# Case Study: A Proline-Rich Loop and Two Helices on a Target Sheet

The target is the DUF1795 domain-containing protein from *Candidatus* Woesearchaeota archaeon.

Target sequence: MEFSAVLNELEASNEYKSWKQEHPKSYLAHAFMLMDDANKDTWQLGYYNSDNTITTFMVSPKIIEVIPDQEILRSENEILELSREISASYEQALKSAAEFRTLHHPREVPLKTFFILQQVPSGPVYNITFFFQSMKTLNVKVSASDGKIVSNSFQALMEFDKPLK

Starting minibinder: MRRLEELSLEEAKELAKRILKRAREERGDPDPDDDYIIIDLPPVIPPGIAKVFGVLIAANSRIKNPEDLRAVRDLLRDWLRE

Co-folded model of the target and the binder:
Amino acid sequence: MEFSAVLNELEASNEYKSWKQEHPKSYLAHAFMLMDDANKDTWQLGYYNSDNTITTFMVSPKIIEVIPDQEILRSENEILELSREISASYEQALKSAAEFRTLHHPREVPLKTFFILQQVPSGPVYNITFFFQSMKTLNVKVSASDGKIVSNSFQALMEFDKPLK
Amino acid sequence: MRRLEELSLEEAKELAKRILKRAREERGDPDPDDDYIIIDLPPVIPPGIAKVFGVLIAANSRIKNPEDLRAVRDLLRDWLRE
């Protein structure tokens, strides 16, 4: 189910409407999906609250679950409201990232993949991360406005300083 | 070794703080600019992946201590094999 359809289903629900009446200043900060078999059909829609917590709505084909007022882990960057006008689908973004991965890192074996659809100052982006069996990662950011790759980074998960000394 | 799913977010954050503090002490360098994140942190990390990011922050601390390295690697391997 695509982002706009999932968001429409959530915001039409009684669960969301009741919650929103008590949280009028809260806003959608991101949409997240872990692409493993257990999680690949569940959207995690994160609403940032004025008390610096997040409420997550877990949306799957038949279930809406609310996890309110969770403690957050954040960077120093401003938390911007996610645009509702998402032109590129997450499937298109994942395909573009996977094609990039295969072309540039053909020997890497991906074990986990997730994306965070989030707002940055230049627009909405799919922040896609592949974790490899080699204990390395590939991060690919894809514009949710036009589906083009904006940036990438390939790095080891762990750096052990002693081997280089 | 505890599995990643068995950690709370607060426990993952405390693990990262402890390992970062020890790594800084072992380097003898108080400059926080020597710390860096292998993966760009989003402005807010979705709770569904926050424990992994807590462990990744620890992993990015240039770990010298072999026990800390093994602990972080084991947590990540466990998660990768789920």

The structures described here are computed models, and each effect on binding is likewise a calculated judgement of the interface, not a laboratory result.

## The central loop and the start of helix 2

The first variant carried the edit P to E at position 43, in the long loop between the binder's helices 1 and 2. In the starting design, P43 shared a backbone-to-backbone hydrogen bond with the target's S75 and rested against the target's N77 and I79. With E in place, the design was predicted to be a weaker binder than the start. The backbone pairing survived, and E43 gained hydrogen bonds to S75 and N77, but contact with I79 was gone. A likely reason is that a charged side chain was a poor substitute for a nonpolar one beside I79. P43 was kept.

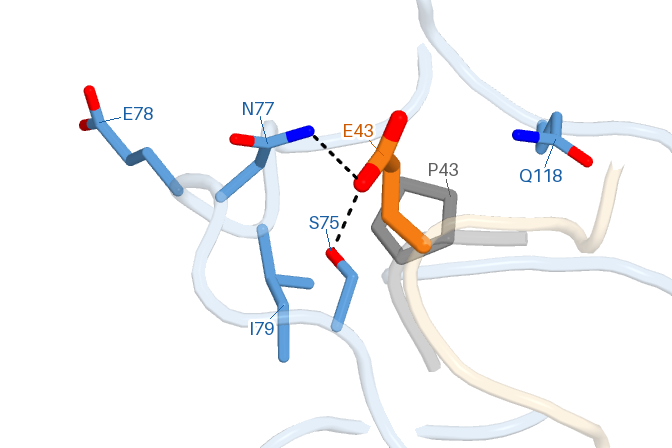
Close-up of P43E, with the old side chain in gray, the new one in orange and the target's S75, N77, E78, I79 and Q118 in blue. In every panel, a dashed line is a polar contact in that particular model; the discussion ignores those that don't recur across predictions.

The next variant tested I to L at position 49, where the loop runs into helix 2. I49 sat against two aromatic residues of the target, F32 and F114. Binding to the target was predicted to be impaired by the edit, so I49 stayed. L49 still touched F32 and F114 and also reached the target's I116, while the binder's R73 newly met F160. The contacts therefore do not explain the loss. The two side chains are equal in size and differ only in shape, which may be what mattered.

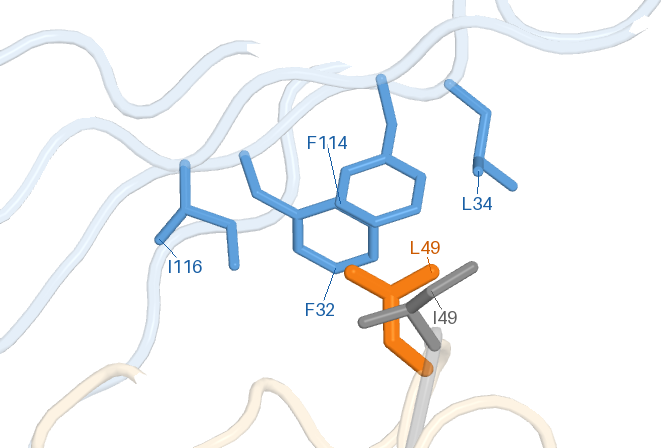
Close-up of I49L with the target's F32, L34, F114 and I116.

One residue further on, at the start of helix 2, the edit was A to L at position 50. The small A50 had only marginal contact with the target's L73. Measured against the current lead, still the starting design, this variant was predicted to fall far behind, and it was dropped. L50 did settle against L73, K13 gained a side-chain hydrogen bond to the backbone of E71, and F53 met I116. The backbone hydrogen bond from I38 to Q155 was lost. The larger side chain probably crowded a place that suited a small one.

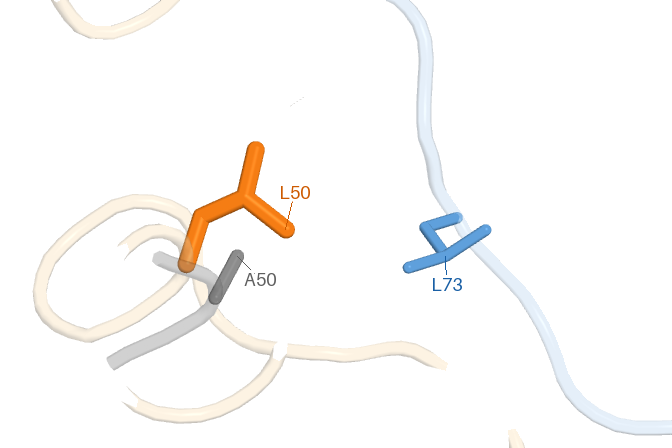
Close-up of A50L with the target's L73.

Back in the loop, a variant changed I to V at position 45. I45 paired with the target's L73 backbone to backbone and also packed against its side chain. In terms of binding, the edit was predicted to be a clear improvement, and V45 was carried forward in the new lead. V45 kept both interactions with L73. Elsewhere, the binder's L9 came to rest on I72 and L41 on S75. The slightly smaller V may simply have fitted better against L73, although the contacts at this position looked much the same.

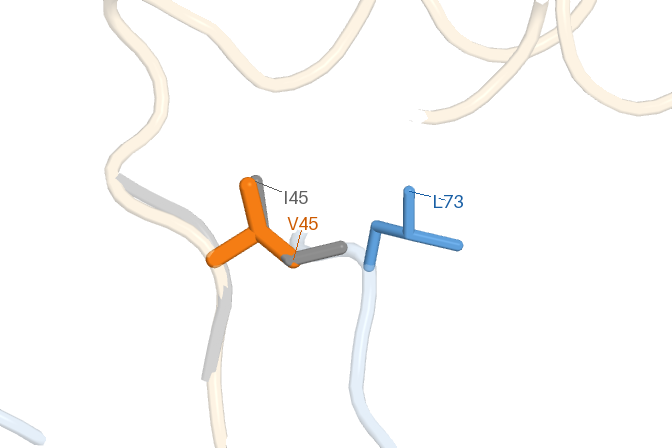
Close-up of I45V with the target's L73.

With V45 in place, the next edit was G to H at position 54, in helix 2. G54 has no side chain and came only marginally near the target's L73. Judged against the current lead, the predicted effect on binding was a clear improvement, so H54 joined V45 in the lead. H54 packed against L73. P42 gained a backbone pairing with S75 and contact with I116, and V44 reached H30. In exchange, L9 lost its contacts with E71 and I72, and K13 lost a hydrogen bond to the backbone of I72. The likeliest benefit was a ring covering L73 where there had been no side chain.

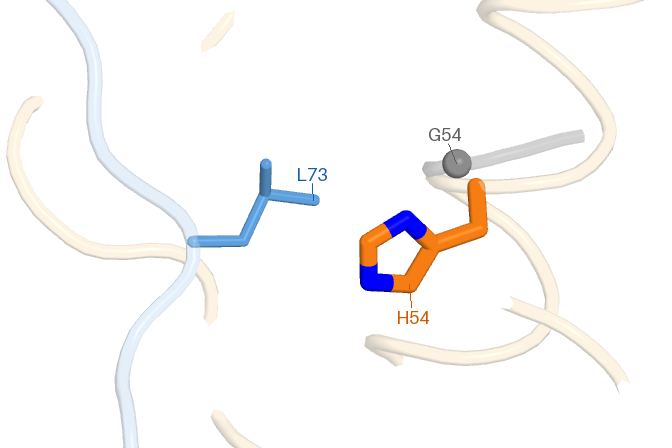
Close-up of G54H with the target's L73.

## The loop's leading stretch and helix 3

Attention moved to position 41, just ahead of the loop's paired prolines, with the edit L to Y. L41 packed against the target's S75. The binder's hold on the target was predicted to become much looser, and L41 was retained. Y41 made no lasting contact with the target, though L76 in helix 3 newly touched M135. The bulkier, partly polar side chain probably could not take the place L had occupied beside S75.

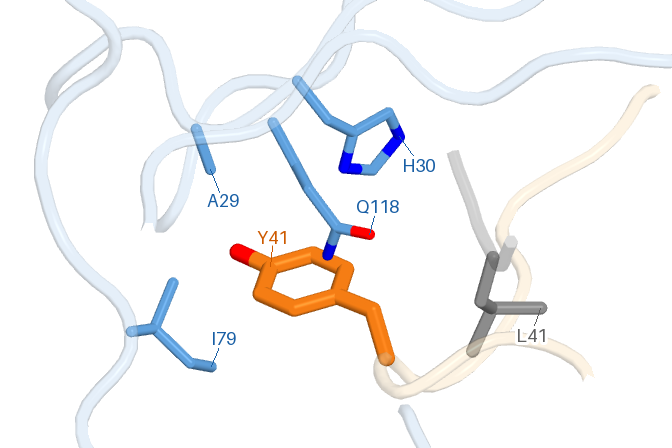
Close-up of L41Y, with the old binder laid onto the new pose and the target's A29, H30, I79 and Q118 shown.

Earlier in the same loop, Y was changed to R at position 36. Y36 had no lasting contact with the target. The variant was predicted to bind about as well as the current lead, which remained unchanged. R36 had no lasting contact either. With neither side chain engaged, the added positive charge probably had little to act on.

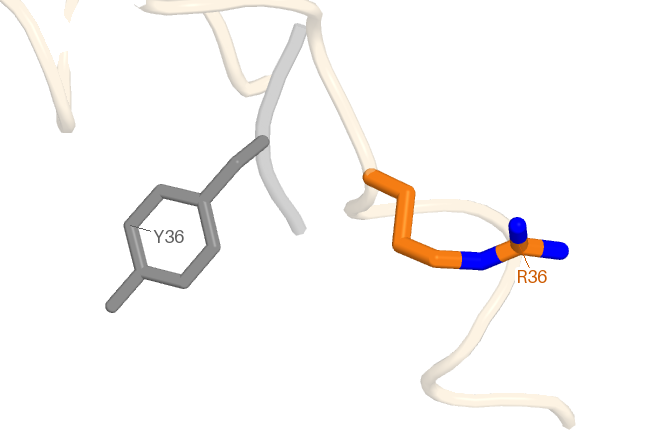
Close-up of Y36R, where no target residue lies close enough to be drawn.

In helix 3, the edit was L to W at position 80. L80 packed against the target's L111, K112 and F131. Binding was predicted to be impaired, and L80 was kept. Yet W80 held all of those contacts and added M135 and L157. L76 also met M135, and the backbone of W79 formed a hydrogen bond to K112. More contact did not mean better predicted binding here. The contacts do not say why, though the much larger side chain may have been hard to accommodate.

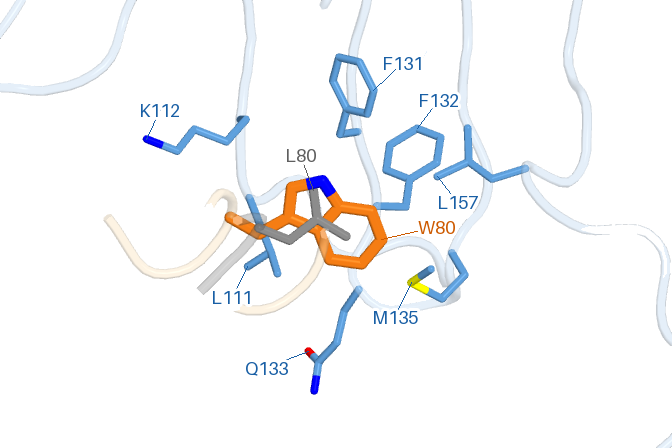
Close-up of L80W with the target's L111, K112, F131, F132, Q133, M135 and L157.

At the other end of helix 3, L was changed to Y at position 69. L69 rested on the target's F160. Set against the current lead, the variant was predicted to match it, and L69 stayed. Y69 kept F160 and added M158, while L56 in helix 2 lost its contact with L157. An aromatic ring probably served about as well as L beside these nonpolar residues.

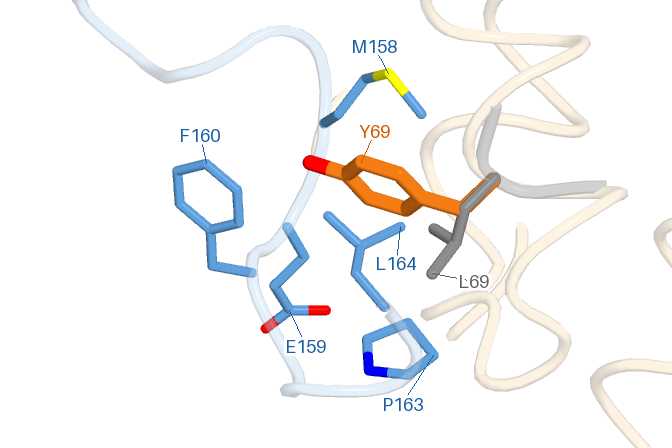
Close-up of L69Y with the target's M158, E159, F160, P163 and L164.

The following variant returned to the loop with D to E at position 40. D40 formed a salt bridge, an attraction between opposite charges, with the target's K141. In terms of binding, the edit was predicted to be neither a gain nor a loss, and the lead kept D40. E40 formed the same salt bridge, and I38 newly packed against Q155. Both side chains carry a negative charge, which is probably what K141 calls for.

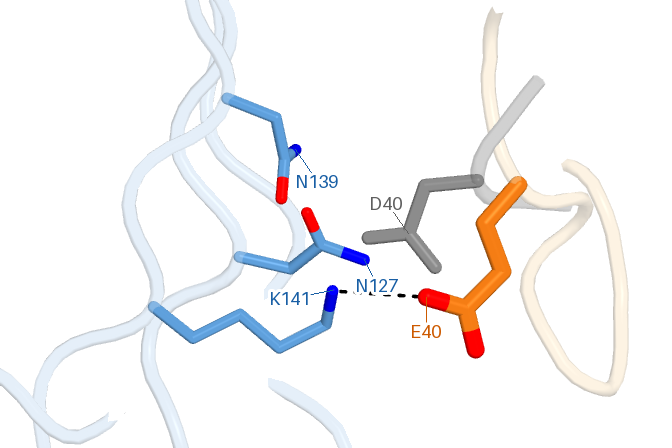
Close-up of D40E with the target's N127, N139 and K141.

At the binder's last residue, just past helix 3, the edit was E to D at position 82. E82 had only a marginal contact with the target's K112. Relative to the current lead, the predicted effect on binding was neutral, and E82 remained. D82 was just as marginal, while K64 gained contact with D161. The charge was unchanged and the contact slight, so little difference would be expected.

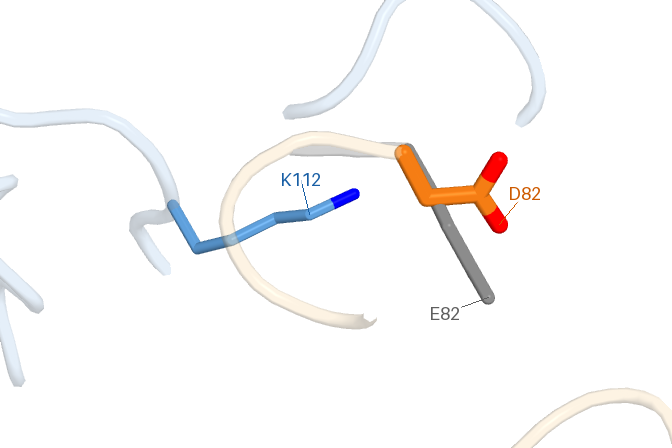
Close-up of E82D with the target's K112.

## Helix 2, its flanking loops and the prolines

In the middle of helix 2, L was changed to I at position 56. L56 packed against the target's F131 and L157. The binder's hold was predicted to be neither tighter nor looser, and L56 was kept. I56 touched the same pair. Around it, L76 gained M135 and A59 lost M158. Two nonpolar side chains of equal size were apparently interchangeable here.

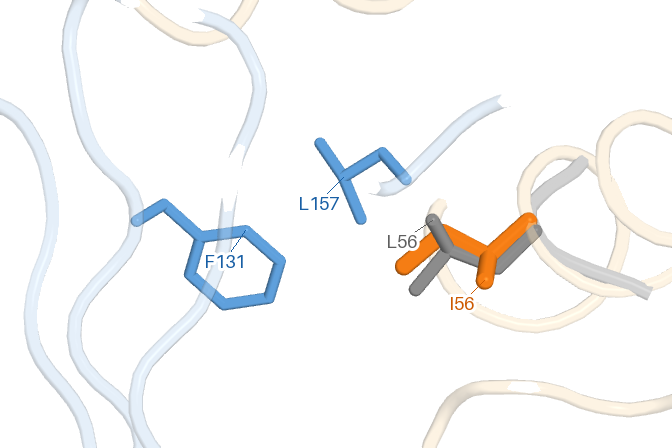
Close-up of L56I with the target's F131 and L157.

In the loop before helix 2, the edit was I to E at position 37. I37 was only marginally in contact with the target's E159. The variant was predicted to bind just like the current lead, which did not change. E37 had no lasting contact with the target, and L76 again gained M135. The side chain at this position probably contributed little in either form.

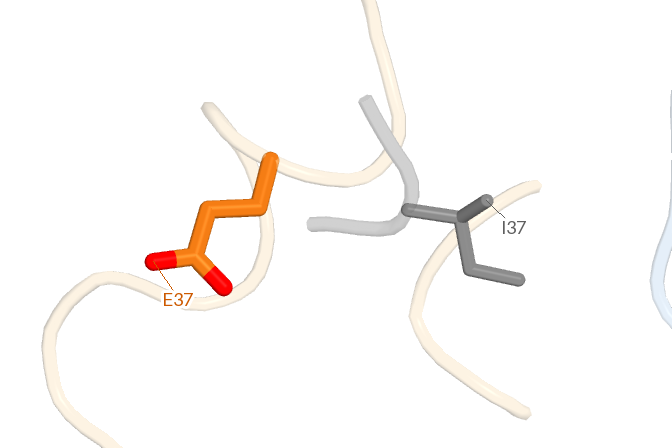
Close-up of I37E, with the old binder laid onto the new pose and no target residue close enough to be drawn.

Near the end of helix 2, N was changed to R at position 60. The side chain of N60 formed a hydrogen bond to the backbone of the target's L157. Binding was predicted to be preserved, with no gain, and N60 stayed. R60 instead bonded to the backbone of A156, packed on L157 and formed a salt bridge with E159. The longer, charged side chain found suitable partners, but they may have done little more than replace what N already supplied.

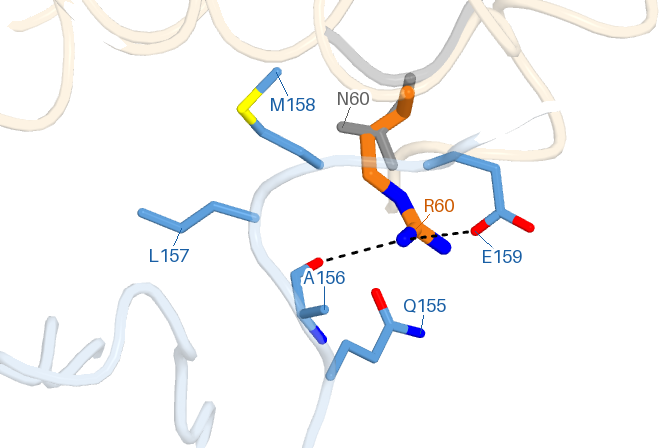
Close-up of N60R with the target's Q155, A156, L157, M158 and E159.

Position 43 was then revisited with P to F. As before, P43 paired with the backbone of the target's S75 and packed on N77 and I79. Against the current lead, this variant was predicted to do far worse, and P43 was kept. The model gave no reliable placement for the altered binder, so no new contacts can be described. F is nonpolar, as P is, but much larger, and probably too big for the space.

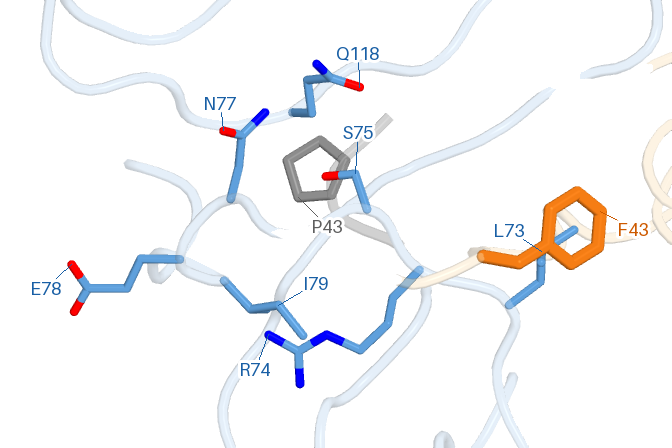
Close-up of P43F, with the variant laid onto the earlier design's pose and the target's L73, R74, S75, N77, E78, I79 and Q118 shown.

In the loop after helix 2, the edit was I to H at position 63. I63 had no lasting contact with the target. In terms of binding, the variant was predicted to be level with the current lead, which kept I63. The backbone of H63, not its ring, formed a hydrogen bond to D161. The side chains of N60 and K64 bonded to the backbone of E159, and N60 also packed on M158, while V72 lost M158. These shifts at the edge of the interface apparently balanced out.

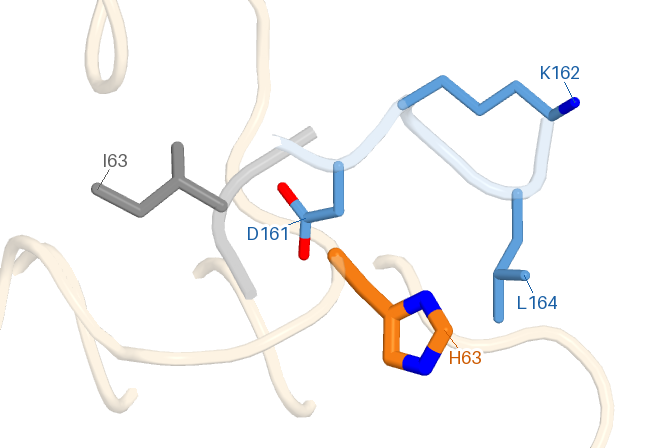
Close-up of I63H with the target's D161, K162 and L164.

The neighboring proline was edited next, P to S at position 42. P42 paired backbone to backbone with the target's S75 and packed against I116. Judged against the current lead, the predicted effect was a large reduction in binding, and P42 remained. Again the model did not place the variant reliably, so its contacts are unknown. S is smaller and polar, and probably a poor match for nonpolar I116.

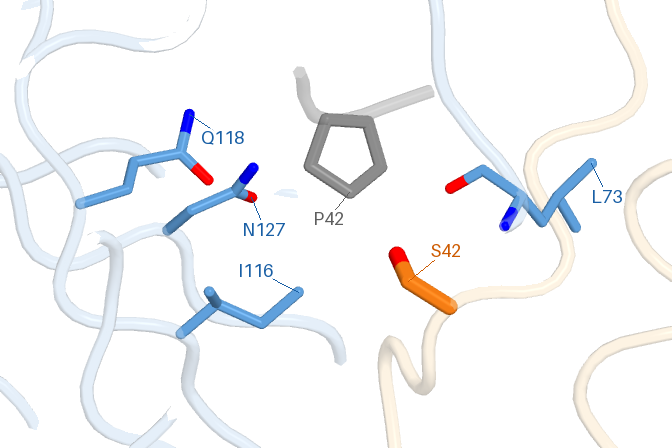
Close-up of P42S, with the variant laid onto the earlier design's pose and the target's L73, I116, Q118 and N127 shown.

## The final design and what this target wants

The best design was the start with I45V and G54H, predicted to bind far better than the original. Each edit was judged separately, H54 with V45 already present.

Final binder sequence: MRRLEELSLEEAKELAKRILKRAREERGDPDPDDDYIIIDLPPVVPPGIAKVFHVLIAANSRIKNPEDLRAVRDLLRDWLRE

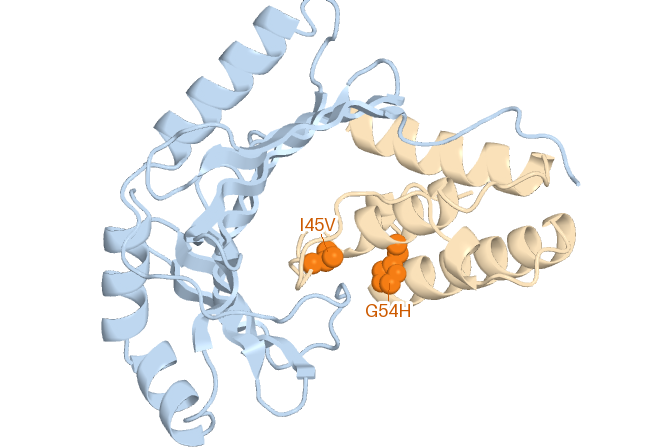
The whole final complex, with the target in pale blue, the binder in pale orange and the side chains that differ from the start as orange spheres.

The predictions favor a binder whose central loop lies along the target's 73–79 stretch. Position 43 needs something compact and nonpolar, since both charged E and bulky F were predicted to weaken binding. P at 42 and L at 41 should stay, given the large predicted losses with S and Y. V suits position 45, against L73, and H at 54 is favored over G.

Shape and size matter where the loop enters helix 2: I is preferred to L at position 49, and A to L at 50. In helix 3, L80 should not be enlarged to W, even though W touches more of the target.

Other positions are more forgiving. Position 40 accepts either acid opposite K141, position 56 accepts L or I, and position 69 accepts L or Y. N and R were predicted to be equivalent at 60. Edits at 36, 37, 63 and 82 changed little, so the predictions offer no reason to favor them.

P46, P47, F53, I57 and W79 also touch the target in the final model, but they were never varied, so their importance is only suggested by their contacts. The broadest caution is that added contacts alone are a poor guide: edits at 49, 50 and 80 gained some and were still predicted to bind less well.